Mutating a minibinder against a bacterial helix-turn-helix protein

The target is a bacterial helix-turn-helix domain-containing protein.

Target sequence: MVTYPSGVTDDDRVFKALADPTRRFLLDLLFERDGRTLTELEAEVEMTRFGVMKHLRVLEEAGLVVTRKAGREKLHHLNAVPIRLVHDRWIDKYTERRVSALADLKAELEARHEREHRPGEQGVDQGDPAGGVGRDHQH

Starting binder sequence: SESLSKEELKSELDALIAGAYFYQAIELGLMSREEFDEMFDSLKGETPEEAAEKARKVFEEMLEAQ

Structure prediction before any mutation:
């Protein structure tokens, strides 16, 4: 069996991680207050500590949750990056223009950095700094 | 002004949740890739919250129709 079929991508991992109501609830908790311990998250769900750990592992493998050490505690944080990138790729390039402007700028800056090692691409004349962009509307 | 608010990020997440229900249907053999693309496109113009709820209902109906 092919270990990397065309249908298994980073997008697939994000969608798979979101296809469970417990994992969606855990993400909602982090939206309300970021930086929670396993014990704090466990207190909000009706399952064993091991069950919560397994859900958090799936979220971490999808990149939706990252952890940081704060003293002896491990804090779980929501990572917006895969949400923005998958959303821009799959949902709406036109309706989400204002919301994705920062993600597009980030991707452009990363691509310009890489393109400085490739001849033939010009980002300089079109690479106005993000700080020059005027105020955007609420979406 | 330019920073992504919690509300905007939640909205983006809700839109992806709509896709997640359809992706789960593909994994279960209830929906083809073509149907997924069509259903996902049909959610344009709805609020992300409405899209996620519609996707949930469609998924549950597919499960019950087994």
């Amino acid at each position: 069996m092919v270990t990397y079929p065309s249908g298994v991508t980073d997008d697939d991992r994000v969608f798979k991680a979101l296809a469970d109501p417990t994992r969606r609830f855990l993400l909602d908790l982090l939206f309300e207050r970021d930086g929670r311990t396993l014990t704090e998250l466990e207190a909000e769900v009706e399952m064993t500590r091991f069950g919560v750990m397994k859900h958090l592992r799936v979220l971490e493998e999808a990149g939706l949750v990252v952890t940081r050490k704060a003293g002896r505690e491990k804090l779980h944080h929501l990572n917006a990056v895969p949400i923005r990138l998958v959303h821009d790729r799959w949902i709406d390039k036109y309706t989400e223009r204002r919301v994705s402007a920062l993600a597009d700028l980030k991707a452009e800056l990363e691509a310009r950095h890489e393109r400085e090692h490739r001849p033939g691409e010009q980002g300089v004349d079109q690479g106005d700094p993000a700080g020059g962009v005027g105020r955007d509307h609420q979406h | 002004s330019e920073s992504l608010s919690k509300e905007e990020l939640k909205s983006e997440l809700d839109a992806l949740i709509a896709g997640a229900y359809f992706y789960q249907a593909i994994e279960l053999g209830l929906m083809s890739r073509e149907e997924f693309d069509e259903m996902f496109d049909s959610l344009k113009g709805e609020t992300p919250e409405e899209a996620a709820e519609k996707a949930r209902k469609v998924f549950e109906e597919m499960l019950e129709a087994q």

Every structure and binding outcome here is a prediction, with no experimental measurement behind it.

For the first mutant, E12Q/F40D, predicted binding is lower than for the starting design, which remains the incumbent. The binder's E12, in helix 1, forms a salt bridge with target R84 and lies against H87, while its F40, in helix 2, rests on target W90. The mutant cannot be placed reliably. Glutamine gives up the charge and aspartate replaces an aromatic face with an acid, so either mutation could be responsible.

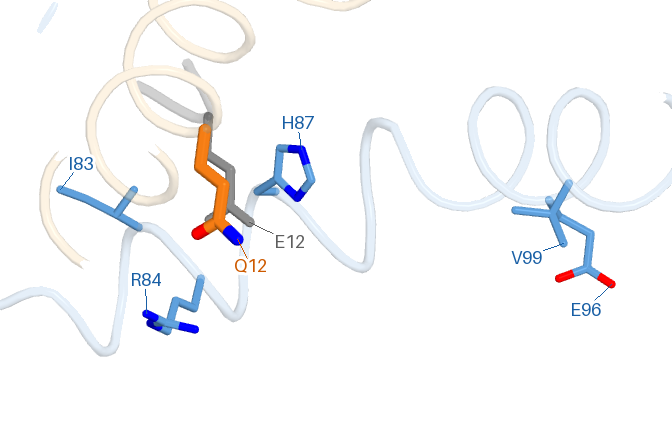
E12Q, with the old side chain gray, the new one orange, and target residues including I83, R84 and H87 blue. Throughout, dashed lines are the polar contacts of just the one model drawn; the text follows the consensus of the predictions, so the two can differ.

With E2V/I17D, the binder is predicted to grip the target worse. Its loop residue E2 has no consistent partner, whereas I17 in helix 1 leans on target R24. An aspartate might seem a natural match for arginine, but no dependable pose emerges. Possibly the nonpolar contact along the arginine matters more than a complementary charge.

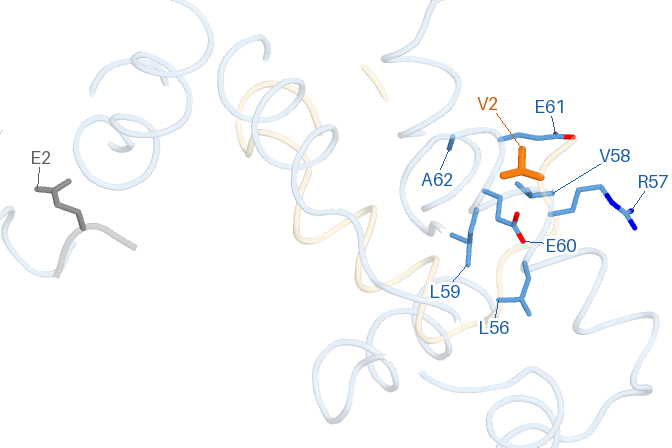
E2V, overlaid on the incumbent's pose, with target residues L56 through A62.

Computationally, the binder carrying L13F/Q24V binds far less favorably than the incumbent. In helix 1, L13 meets target L18 and Q24 meets target A19, and the mutant's placement is uncertain. Phenylalanine may be too bulky here, and the branched valine is both shorter than glutamine and less suited to a helix.

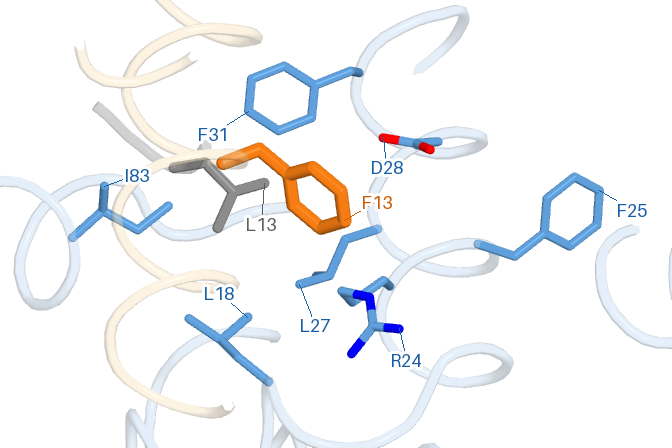
L13F, overlaid on the incumbent's pose, with target residues including L18, L27, F31 and I83.

Next is Y21A/Q24V, and the predicted verdict is a severely impaired binder. The binder's Y21 lies along target R24 and hydrogen-bonds to it, which an alanine side chain cannot do. The mutant has no clear binding arrangement. Because Q24V is shared with the previous mutant, the loss cannot be assigned to removing the tyrosine alone.

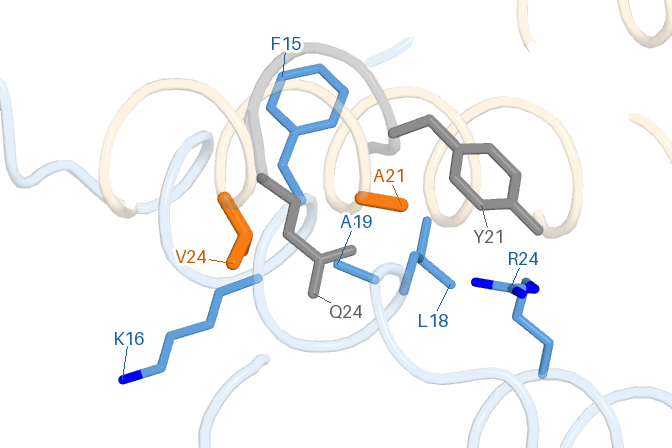
Y21A/Q24V, overlaid on the incumbent's pose, with target F15, K16, L18, A19 and R24.

Against the target, the A15V/G45D form is predicted to perform better than the incumbent, and takes its place. In helix 1, A15 touches target I91, whereas V15 rests on target H87, perhaps filling the space more fully. The binder's loop position 45 has no lasting contact as either glycine or aspartate. The contacts point toward valine, but the two mutations are not tested apart.

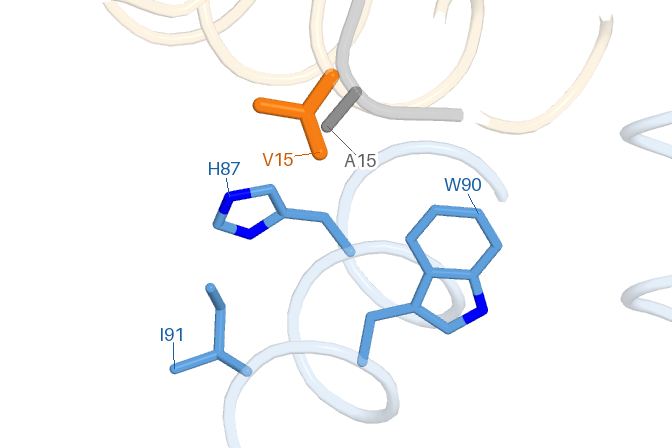
A15V with target H87, W90 and I91.

For L13M/G19E, computed binding is much lower. In the incumbent, L13 nestles among target L18, F31 and I83, and G19, further along helix 1, only grazes target F15 and W90. No trustworthy pose shows the new contacts. Glutamate plausibly forces a charge against those aromatic rings, and flexible methionine may fit less snugly than leucine.

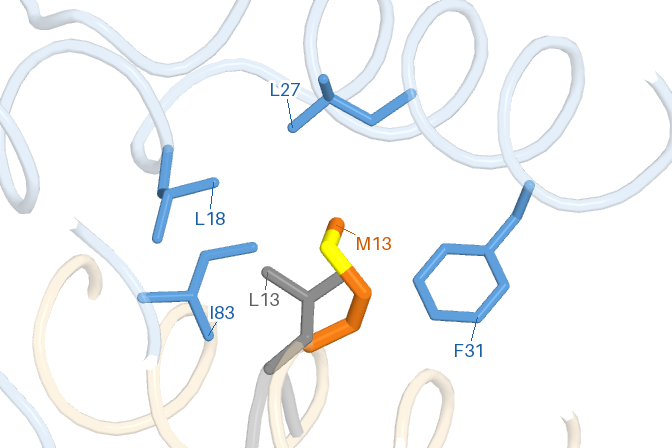
L13M, overlaid on the incumbent's pose, with target L18, L27, F31 and I83.

With Y23S/F36I, the binder is expected to grip the target far worse. Y23 in helix 1 covers target D12 and F15, and F36 in helix 2 meets target F15 and W90. The mutant loses both rings and has no settled pose, which suggests that this aromatic patch of the target needs broad side chains over it.

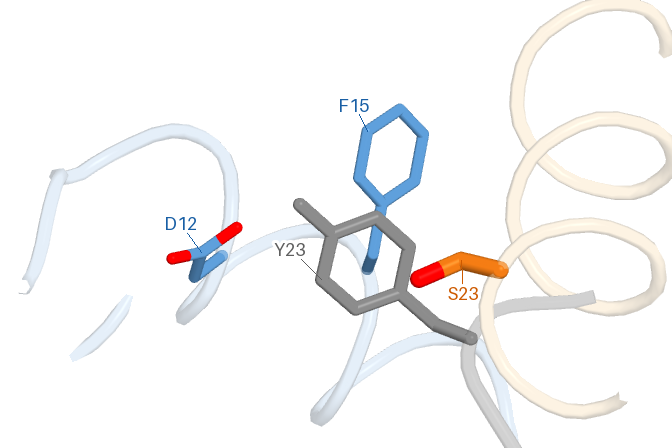
Y23S with target D12 and F15.

In the calculations, the binder carrying E12L/Y23L compares very unfavorably with the incumbent. Leucine cannot reproduce the salt bridge from binder E12 to target R84, although it removes a charge that sits close to the target's acidic D88. At binder position 23 it offers target F15 a nonpolar surface but no ring. With the pose unresolved, either change may account for the drop.

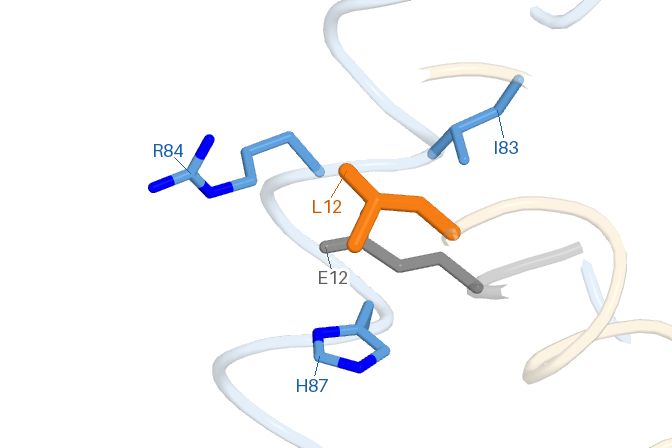
E12L with target I83, R84 and H87.

For the A51M/A55S mutant, the predicted verdict is an improved binder, and it becomes the incumbent. Both positions lie in helix 3, and neither makes a persistent target contact before or after mutation. The contacts do not explain the gain, though an effect on the binder's own packing is conceivable.

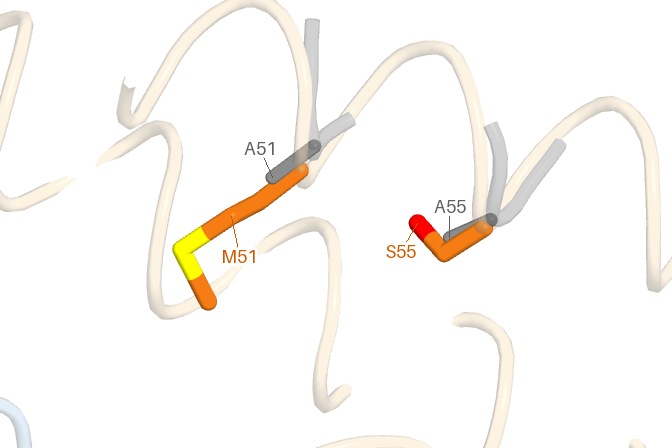
A51M/A55S, with no target residue near enough to be drawn.

The E12T/F40L form is predicted to perform far worse than the incumbent. Threonine lacks the charge that pairs binder E12 with target R84, and leucine removes the ring that binder F40 now sets against target W90 and Y94. No reliable pose results. As in the first mutant, these positions change together, so their contributions remain entangled.

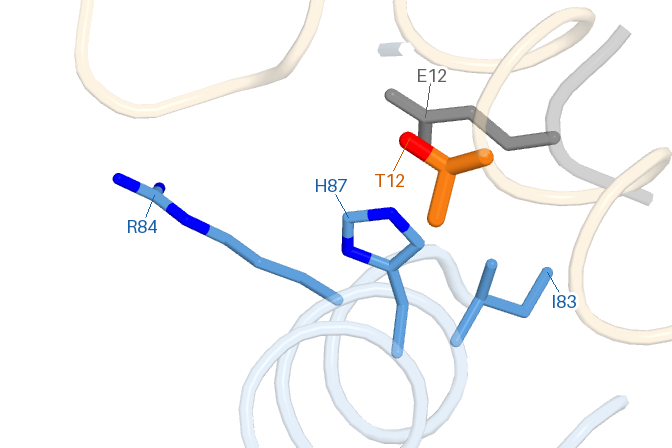
E12T with target I83, R84 and H87.

For K10R/K44L, predicted binding is higher, and both mutations pass into the incumbent. In helix 1, R10 preserves the lysine's salt bridge to target D28 and its contact with target F31. In helix 2, K44 has no regular partner, but L44 settles against target Y94. The target's R98 also gains a backbone hydrogen bond from binder D41 and a salt bridge with binder D45, the aspartate acquired earlier, while binder R33 no longer sits near the like charge of target K93. Leucine may help seat the end of helix 2, although the arginine could contribute too.

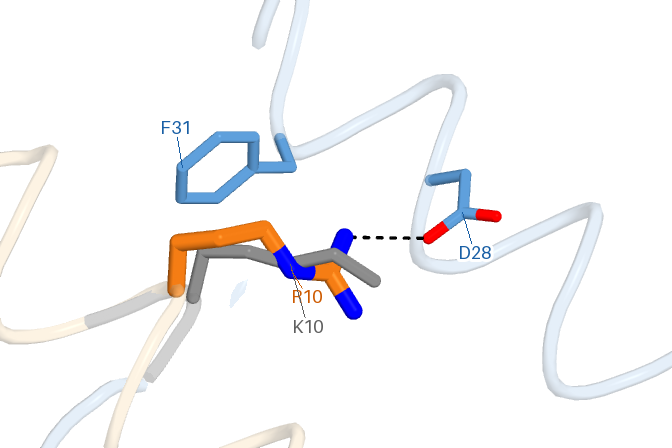
K10R with target D28 and F31.

With E12H/Y21N, the modelled grip is about the same, and the incumbent stays. Binder H12 still lies against target R84 and H87, exchanging the salt bridge to the former for a hydrogen bond to the latter. Binder N21 keeps a hydrogen bond to target R24 without the tyrosine's packing. Elsewhere, binder Q24 gains a hydrogen bond to the backbone of target A19, while binder K6, L13 and A20 lose some contact. The gains and losses appear to balance.

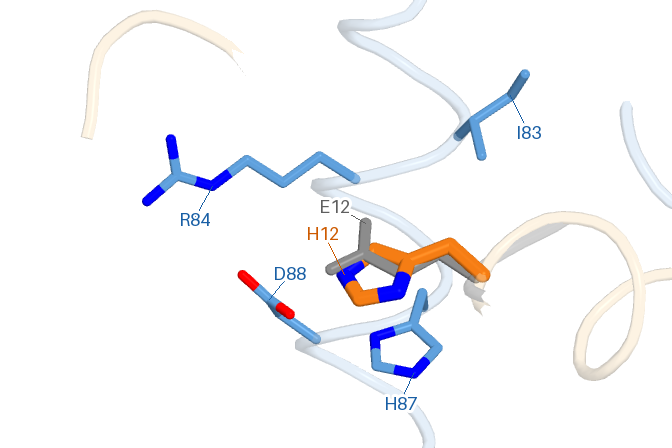
E12H with target I83, R84, H87 and D88.

Computationally, the binder carrying E2N/G19M binds less favorably than the incumbent. Its position 2 remains without a stable partner. M19 presses against target F15 and W90, where glycine only brushes F15, but the salt bridges from binder D37 to target K93 and binder D41 to target R98 disappear. Added bulk on helix 1 may shift helix 2, so that a local gain costs interactions further away.

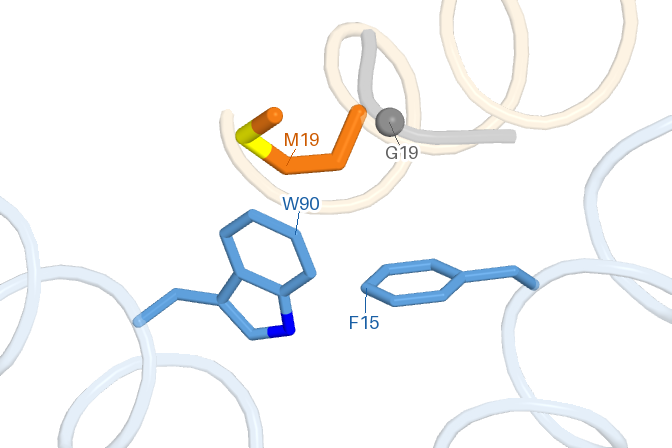
G19M with target F15 and W90.

The next mutant is D37W/L44M, and the computed verdict is an impaired binder. D37 in helix 2 forms a salt bridge with target K93 and a hydrogen bond with target Y94. W37 spreads over target K93, Y94 and R97 but makes neither bond. Binder M44 still touches Y94, and binder D41 gains a hydrogen bond to it, yet target R98 loses its links to the binder's D41 backbone and D45. Extra packing seems a poor substitute for these polar pairings.

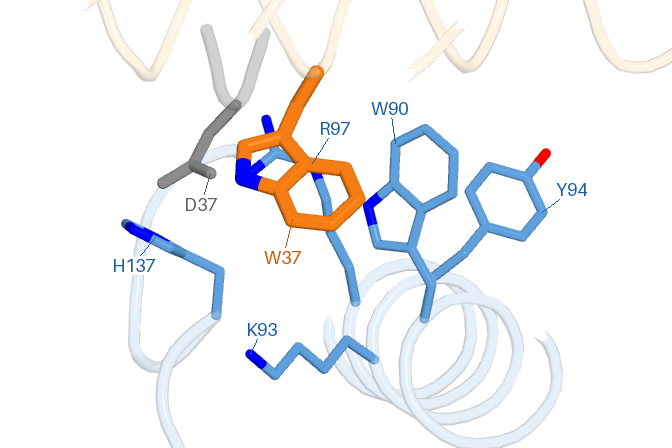
D37W with target residues including W90, K93, Y94 and R97.

Against the target, the E12H/L16V form is predicted to perform on a par with the incumbent, and is not carried forward. Binder H12 again trades its predecessor's salt bridge for a hydrogen bond to target H87. In helix 1, L16 reaches target F15, L18, I83, V86 and H87, and the shorter V16 retains F15, I83 and V86. Binder L13 and A20 lose some packing, while binder K6 gains a hydrogen bond to the backbone of target E32. A smaller nonpolar residue thus appears tolerable at position 16, at least alongside H12.

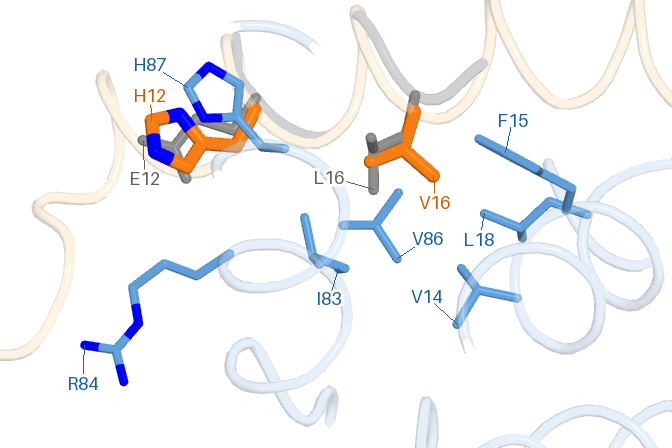
E12H/L16V with target residues including F15, L18, I83, R84, V86 and H87.

For L13R/D37K, predicted binding is far lower. The incumbent's L13 sits against target L18 and I83, and its D37 pairs with target K93. The mutant yields no credible pose, but both mutations are chemically suspect: arginine brings a charge to a nonpolar patch, and lysine would turn an attraction into a repulsion.

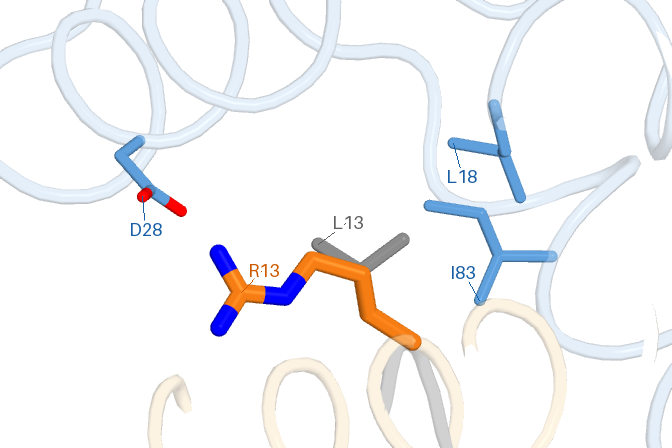
L13R, overlaid on the incumbent's pose, with target L18, D28 and I83.

With E12W/D45W, the binder is predicted to hold the target less well. Its W12 lies on target R84 and H87, and its W45 on target R98, but the salt bridges to both arginines are gone. Binder L13 also loses touch with target I83. Tryptophan can stack against arginine, yet here that apparently does not repay what is lost.

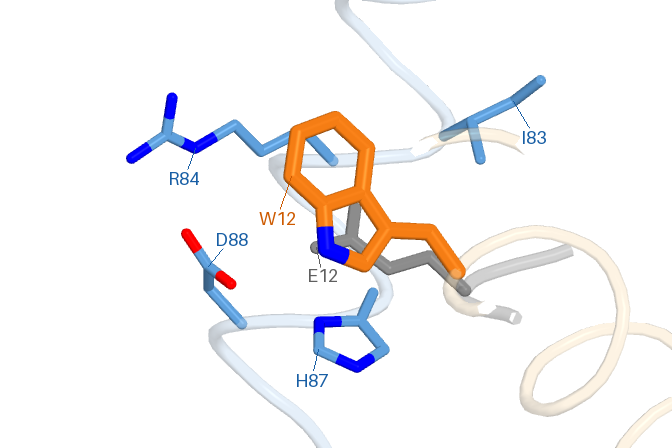
E12W with target I83, R84, H87 and D88.

As modelled, the binder carrying L13V/L44G binds much less favorably than the incumbent. Its V13 touches target F31 and I83 but no longer reaches L18. Its G44 makes a backbone hydrogen bond to target Y94 in place of leucine's packing. Binder K6 also stops resting on target F31, and binder D37 loses its bonds to target K93 and Y94. Shrinking both leucines probably loosens the fit of both contacting helices.

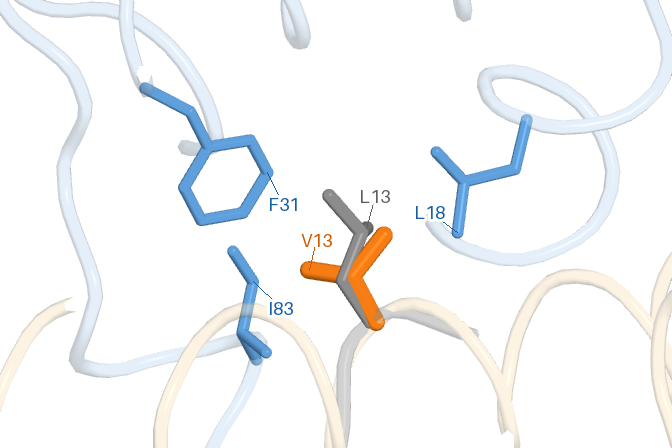
L13V with target L18, F31 and I83.

The best design overall is therefore the incumbent carrying K10R/A15V/K44L/G45D/A51M/A55S. It is predicted to bind far better than the starting design, and its interface is modelled with confidence.

Final binder sequence: SESLSKEELRSELDVLIAGAYFYQAIELGLMSREEFDEMFDSLLDETPEEMAEKSRKVFEEMLEAQ

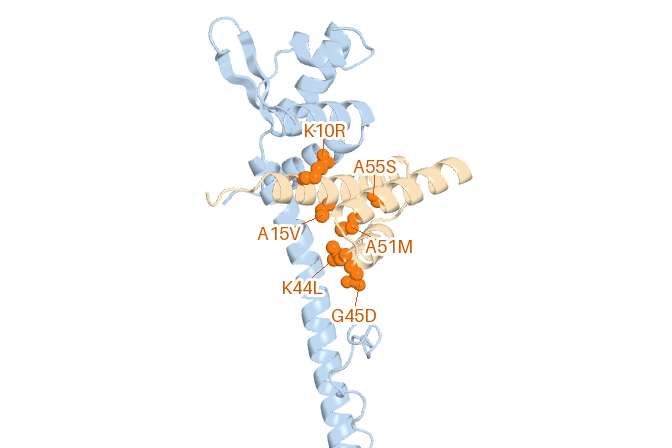
The final complex, with the target pale blue, the binder pale orange, and side chains that differ from the start as orange spheres.

For this target, the predictions favor a helix 1 with a nonpolar center, in which L9, L13, V15, L16 and A20 cover the target surface around F15, L18, F31, I83 and H87. Leucine looks the safest choice at position 13, since every mutant replacing it fares far worse, although each carries a second mutation. Position 16 can accept valine, and position 19 seems best left as glycine. At the edges, the favored pattern sets a basic residue at position 10 against target D28, isoleucine at 17 and a hydrogen-bonding residue at 21 against target R24, and glutamine at 24 against target A19. Glutamate or histidine serves at position 12, beside target R84 and H87.

The predictions also favor keeping the binder's aromatic Y23, F36 and F40 over target F15, W90 and Y94, with leucine at position 44 adding to the cover of Y94. Acidic side chains at binder positions 37, 41 and 45 complement target K93 and R98. As far as paired mutations can show, the changes to avoid are putting charge into the nonpolar center, adding bulk at position 19, stripping away the aromatic rings, and exchanging salt bridges for large side chains that merely make contact.